User: The target is a 2Fe-2S iron-sulfur cluster binding domain-containing protein from Bacillaceae.

Target sequence: MKKLTIGSLKYGSVKSTVLVNSPVIMEKPRDNNPTTIATETNKVVDISQNGYNFKVEVIKGQSLLDAALEQNMPLNYSCKKGTCGKCKVSVINGEQYLQPVNNLEEKKLHLSIKNGHRLACQAIVK

Starting minibinder sequence: SNSEEELEKIKKEIMKMIEEMKKDAKKLIKDAKKKGKKEILEDAKDMLEYLKDKEKSLKNGKIEKEYYPMIRDILKDNREFLEELIKEVKN

Advisor: All structures and outcomes here come from a structural model, so they are plausible predictions that no measurement has verified.

User: What does K54R do in the first round?

Advisor: It is expected to help greatly, and this design becomes the parent, the best so far and the basis for further substitutions. Lys54, in the binder's second helix, only grazes the target's Pro74 and Leu75. Arg54 lies against Pro74 and hydrogen-bonds to the backbone of Leu75, contacts that suit its flat, donor-rich guanidinium group. The binder also shifts on the target, so the gain may not come from these contacts alone.

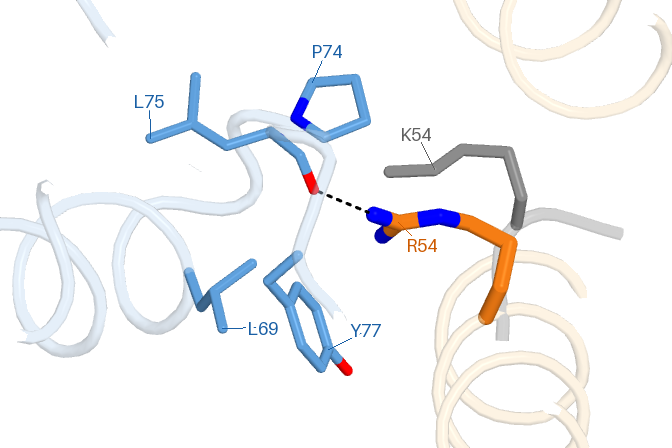
K54R near the target's Leu69, Pro74, Leu75 and Tyr77, with the old side chain gray, the new one orange and target residues blue. These views use one predicted model apiece and draw its polar contacts as dashes; the text follows the consensus of the predictions, so the two can differ.

User: What about D53P with N78Q?

Advisor: The pair is expected to hurt badly, so the parent stays. The binder's Asp53 hydrogen-bonds to the target's Tyr77, whereas Pro53 makes no lasting contact. In the third helix, Gln78 keeps Asn78's bond to the target's Asn76 and adds one to the Tyr77 backbone, while the binder's Met70 loses the target's Gln49. Proline, which tends to break helices, is the likelier culprit, but neither substitution is tested alone.

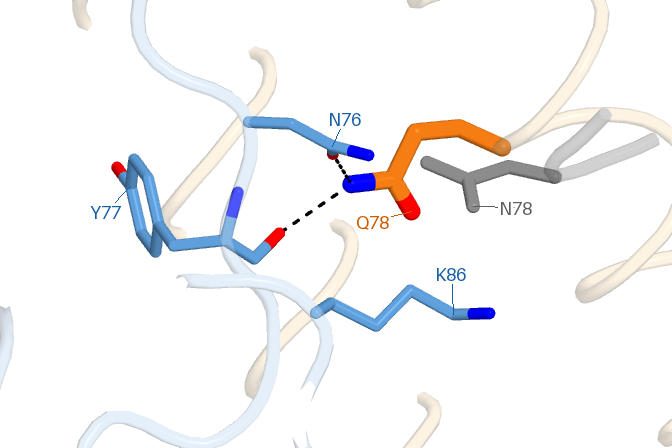
N78Q beside the target's Asn76, Tyr77 and Lys86.

User: And K62N together with F81Q?

Advisor: These are expected to make little difference and are not kept. Binder loop position 62 rests against the target's Asn72 as either lysine or asparagine. In the third helix, Gln81 replaces Phe81's packing on the target's Lys86 with a hydrogen bond, and the binder's Asn78 switches its bond from Asn76 to Lys86. One set of contacts seems to stand in for the other.

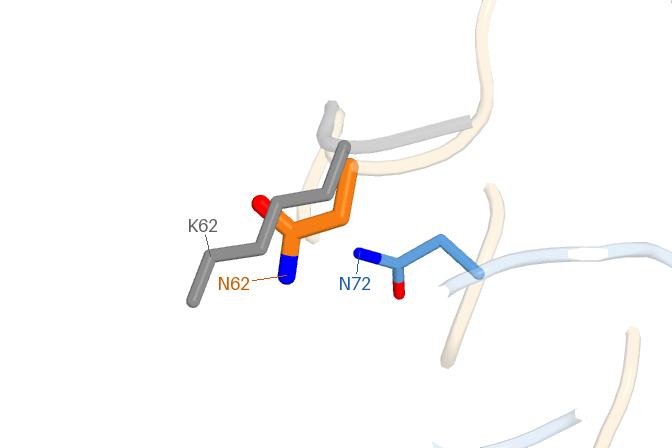
K62N next to the target's Asn72.

User: How does D46E fare?

Advisor: It is expected to hurt, and the parent keeps aspartate. Both residues pack from the second helix against the target's Ser78 and Cys79, and Glu46 even adds a hydrogen bond to Ser78. The contacts don't explain the loss, though the longer, more flexible side chain may fit this loop less comfortably.

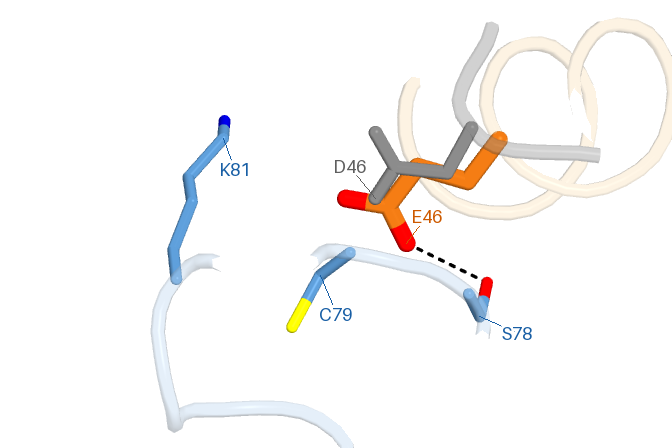
D46E with the target's Ser78, Cys79 and Lys81.

User: What happens with D53E and Y67W?

Advisor: Together they are expected to hurt considerably, and both are dropped. Glu53 keeps the bond to the target's Tyr77, packs against it and forms a salt bridge with Lys80. Tyr67, in the binder's third helix, lies on the target's Tyr52, Phe54 and Pro74, but Trp67 holds only the last two. The binder's Met70 also loses Gln49. The bulkier ring may fit this hydrophobic patch poorly, though Glu53 could share the blame.

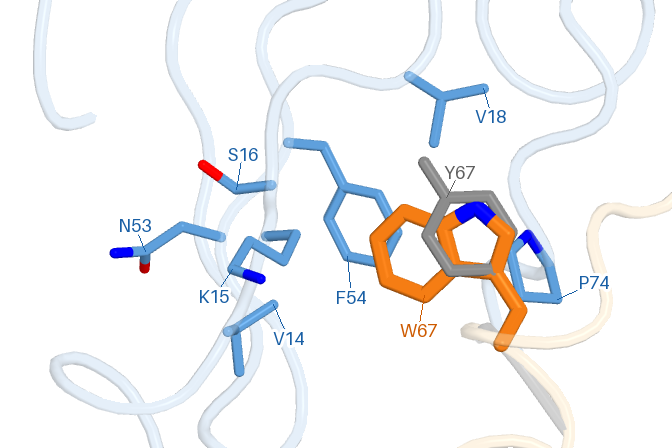
Y67W, with the old binder overlaid on the new pose, near target residues including Asn53, Phe54 and Pro74.

User: What about Y67F combined with N78S?

Advisor: This round is also expected to hurt a great deal, leaving the parent in place. Phe67 lacks only tyrosine's hydroxyl, yet it loses the target's Tyr52 while keeping Phe54 and Pro74. Ser78, shorter than asparagine, gives up the hydrogen bond to the target's Asn76 and finds no stable partner. Either loss could be responsible.

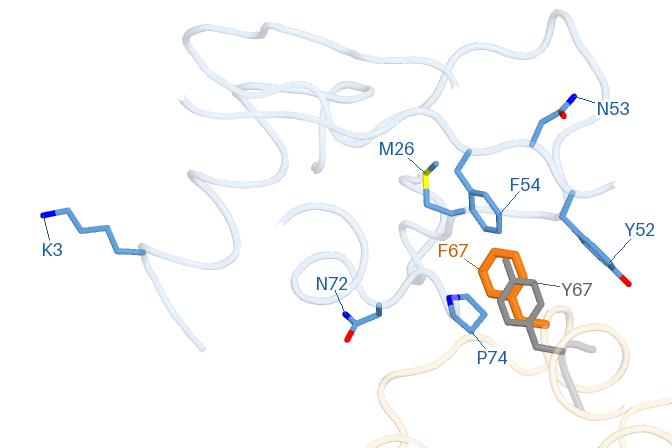
Y67F among target residues including Tyr52, Phe54 and Pro74.

User: How do N60K and N78H compare with the parent?

Advisor: They are expected to help, and both enter the new parent. Position 60, in the binder's second helix, has no persistent target contact before or after. His78 keeps the bond to the target's Asn76, adds one to the Tyr77 backbone and packs on Lys86, as befits a ring that can both donate and accept hydrogen bonds. Elsewhere, the binder's Asp46 gains a salt bridge to the target's Lys81, while Phe81 leaves Lys86 and Met70 loses a backbone hydrogen bond with the target's Tyr52. Histidine is the more plausible source of the gain, but it is not isolated.

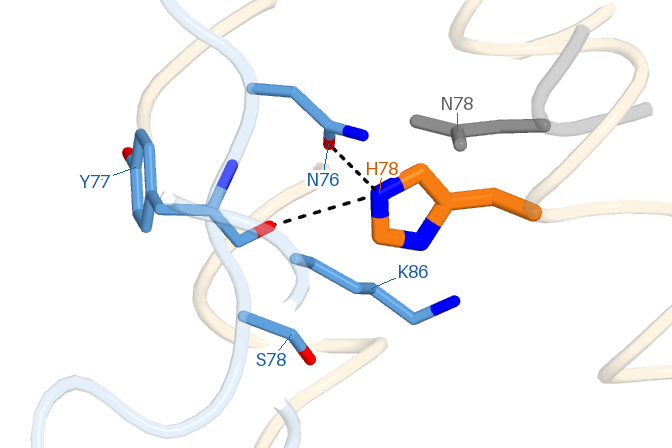
N78H beside the target's Asn76, Tyr77, Ser78 and Lys86.

User: What if D53E is paired with P69I?

Advisor: That is expected to hurt sharply, and neither is retained. Glu53 again bonds to the target's Tyr77 and forms a salt bridge with Lys80. Position 69, in the third helix, only brushes the target's Tyr52 as either proline or isoleucine. The binder's Phe81 regains Lys86, but its Tyr67 loses Tyr52. Both designs with Glu53 fare poorly and lack that aromatic contact, although each carries another substitution. The added salt bridge evidently does not rescue them.

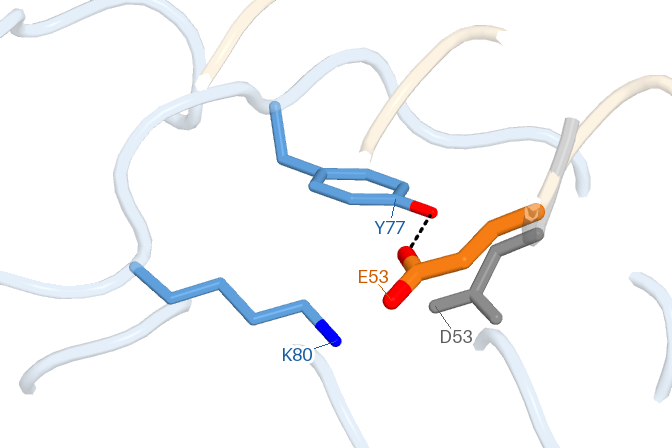
D53E with the target's Tyr77 and Lys80.

User: And D53L, Y67S and P69I together?

Advisor: The three are expected to hurt severely, so the parent stands. The model cannot place this binder reliably, which leaves no new contacts to describe. Leucine cannot make Asp53's hydrogen bond to the target's Tyr77, and serine has no ring to cover Tyr52, Phe54 and Pro74. Removing both features may unseat the binder, and Ile69 may contribute too.

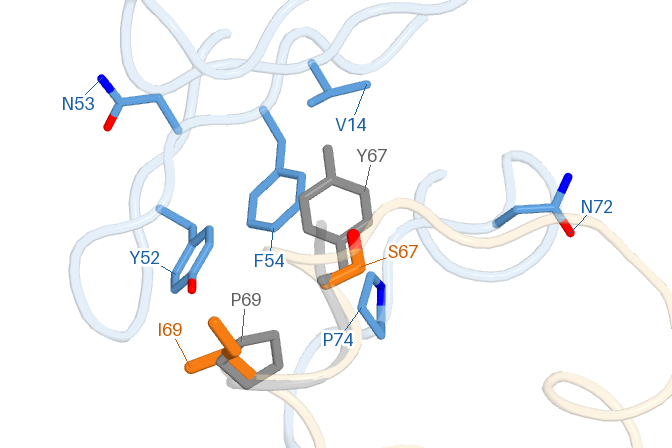
Y67S and P69I, with the variant overlaid on the earlier design's pose, near target residues including Tyr52, Phe54 and Pro74.

User: What comes of R54K with Y67D?

Advisor: They are expected to hurt heavily and are discarded. Again, no dependable pose emerges. Lys54 undoes the first round's gain, replacing the arginine that contacts the target's Pro74 and Leu75. Aspartate puts a small, charged group where the binder's Tyr67 covers a hydrophobic patch, which probably adds to the damage.

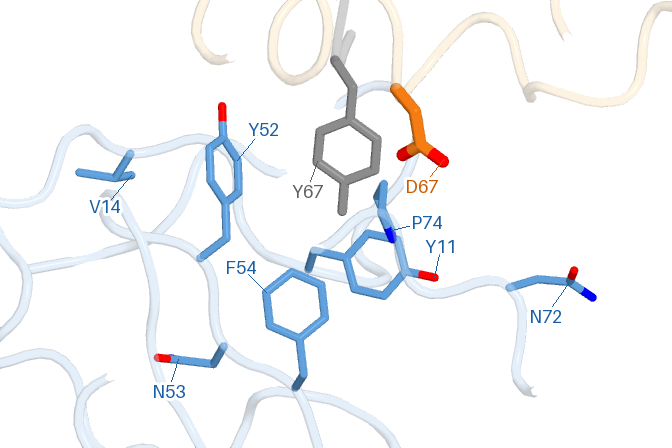
Y67D near target residues including Tyr52, Phe54 and Pro74.

User: What does R54E do on its own?

Advisor: It is expected to leave things about level, and the parent keeps Arg54. Glu54 only skims the target's Pro74 and loses the hydrogen bond to the Leu75 backbone. Neither that bond nor a positive charge therefore seems essential in this parent. The contacts do not explain why glutamate matches arginine here when lysine trails it so far in the first round.

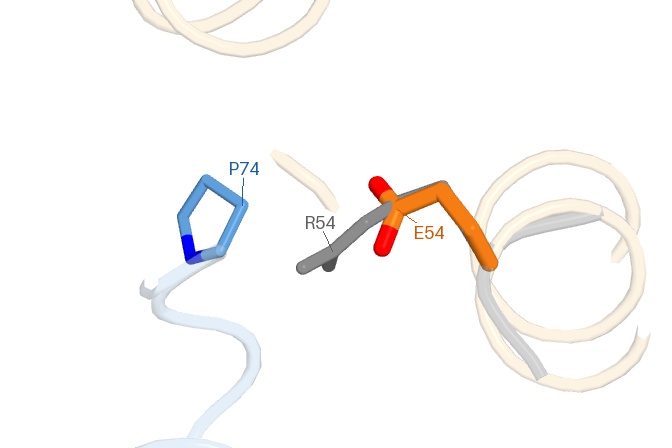
R54E beside the target's Pro74, with the old binder overlaid on the new pose.

User: How about M47E, Y50M and I74N?

Advisor: This combination is expected to help, and it becomes the parent. In the second helix, Glu47 hydrogen-bonds to the target's Ser78, which Met47 hardly reaches, and Met50 takes over Tyr50's packing on Tyr77. In the third, Asn74 packs on the target's Asn76 as isoleucine does, and adds a hydrogen bond to Asn50.

The binder's Lys62 and Ile63 gain contact with the target's Asn72 and Pro74, respectively, while Met70 loses Pro74 and His78 loses its bond to the Tyr77 backbone. Matching polar side chains to polar target loops may explain the improvement, but no single substitution can take the credit.

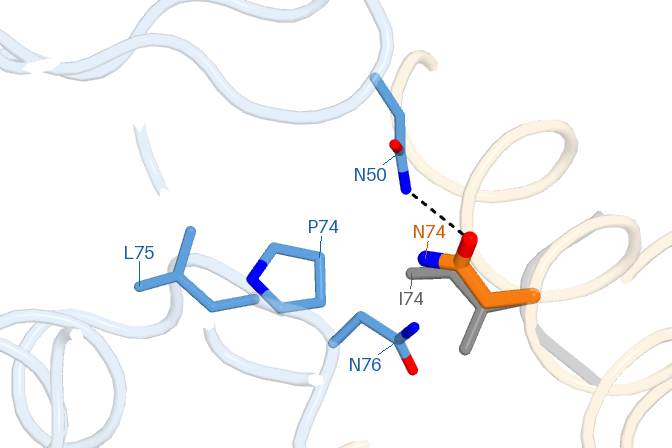
I74N with the target's Asn50, Pro74, Leu75 and Asn76.

User: What is the effect of R54Y and I63P?

Advisor: They are expected to hurt substantially, and the parent is unchanged. Tyr54 keeps the bond to the target's Leu75 backbone but not the packing on Pro74. Pro63, in the binder's loop, touches Asn72 as well as Pro74. The binder's Asn74 loses its bond to Asn50, although Asp53 regains a bond to Tyr77 and Met70 recovers both Pro74 and its backbone bond with Tyr52. These contacts give no clear cause, but a rigid proline might strain the loop, or the tyrosine ring might fit awkwardly.

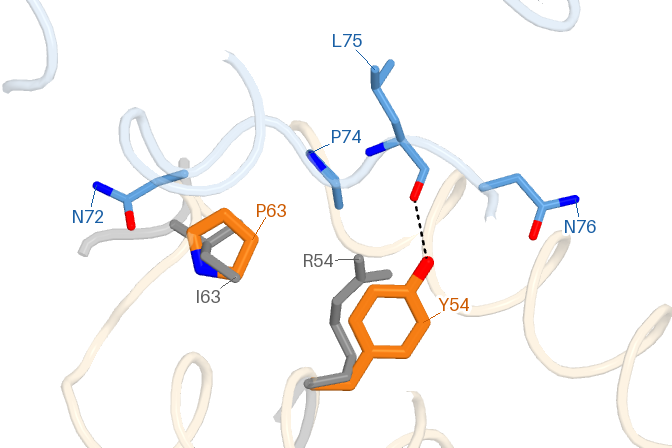
R54Y and I63P near the target's Asn72, Pro74, Leu75 and Asn76, with the old binder overlaid on the new pose.

User: And E39K with N74Q?

Advisor: Little change is expected, and they are not adopted. Position 39, in the second helix, makes no regular target contact with either charge. Gln74 still packs on the target's Asn76, but bonds to the Pro74 backbone instead of Asn50. The binder shifts, and its Lys62, Ile63 and Met70 lose Asn72, Pro74 and Gln49, respectively. Either amide seems able to find a partner here.

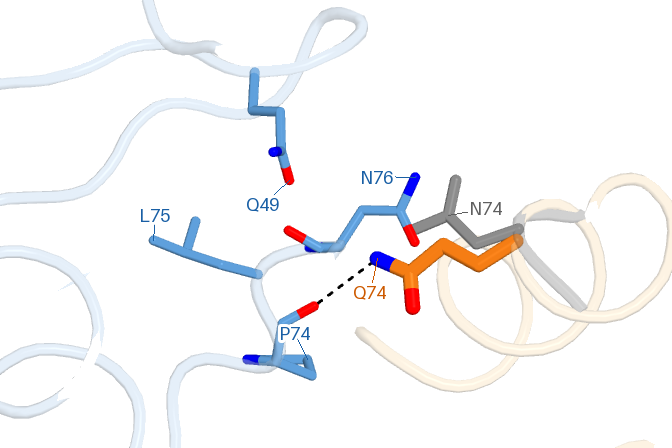
N74Q beside the target's Gln49, Pro74, Leu75 and Asn76.

User: What does I63F do?

Advisor: It is expected to neither help nor hurt noticeably, so Ile63 stays. Phe63 keeps the packing on the target's Pro74 and extends to Asn72, with a shift in pose. This loop position apparently has room for a larger hydrophobic group but gains nothing from it.

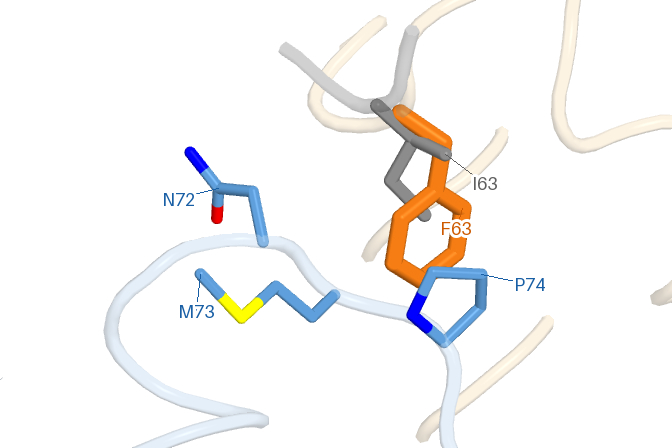
I63F next to the target's Asn72, Met73 and Pro74.

User: And K16R?

Advisor: It is expected to be roughly neutral and is not carried forward. Position 16 lies in the binder's first helix, where neither residue holds a contact with the target, and the swap preserves the charge.

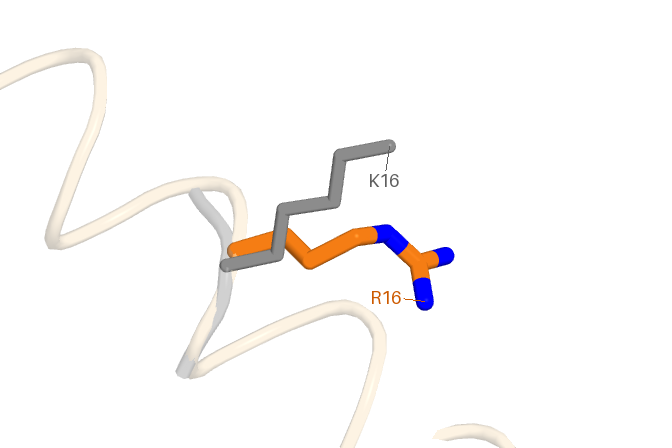
K16R, with no target residue close enough to be drawn.

User: Which design is best overall, and what does this target want from a binder?

Advisor: The best is the parent from round twelve, carrying M47E, Y50M, K54R, N60K, I74N and N78H. It is predicted to be far better than the start, with a confidently modelled interface.

Its sequence is: SNSEEELEKIKKEIMKMIEEMKKDAKKLIKDAKKKGKKEILEDAKDELEMLKDREKSLKKGKIEKEYYPMIRDNLKDHREFLEELIKEVKN

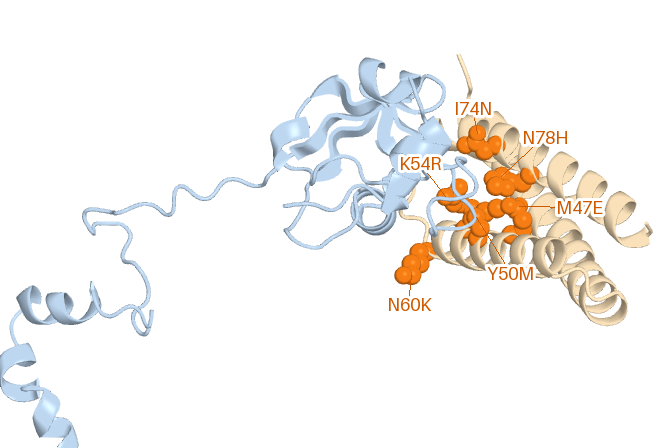
The whole final complex, with the target pale blue, the binder pale orange and side chains that differ from the start as orange spheres.

The predictions favor hydrophobic cover for the target's Tyr52, Phe54 and Pro74, supplied by the binder's Tyr67, Met70, Ile71 and Ile63. Tyrosine looks safest at 67, since every replacement does poorly, though always alongside other substitutions. Arginine at 54, by the target's Pro74 and Leu75, is strongly preferred to lysine, while glutamate does about as well as arginine.

Along the target's loops, they favor mostly polar partners: an amide at binder position 74 against Asn76, histidine at 78 against Asn76 and Lys86, Glu47 at Ser78, and Glu42 and Asp46 pairing with Lys81. The binder's Met50 adds nonpolar packing on Tyr77.

They argue against lengthening the binder's Asp46 and, less certainly, against replacing Asp53 or Pro69, shortening position 78 to serine, or combining Tyr54 with Pro63. An added hydrogen bond or salt bridge does not by itself promise tighter predicted binding.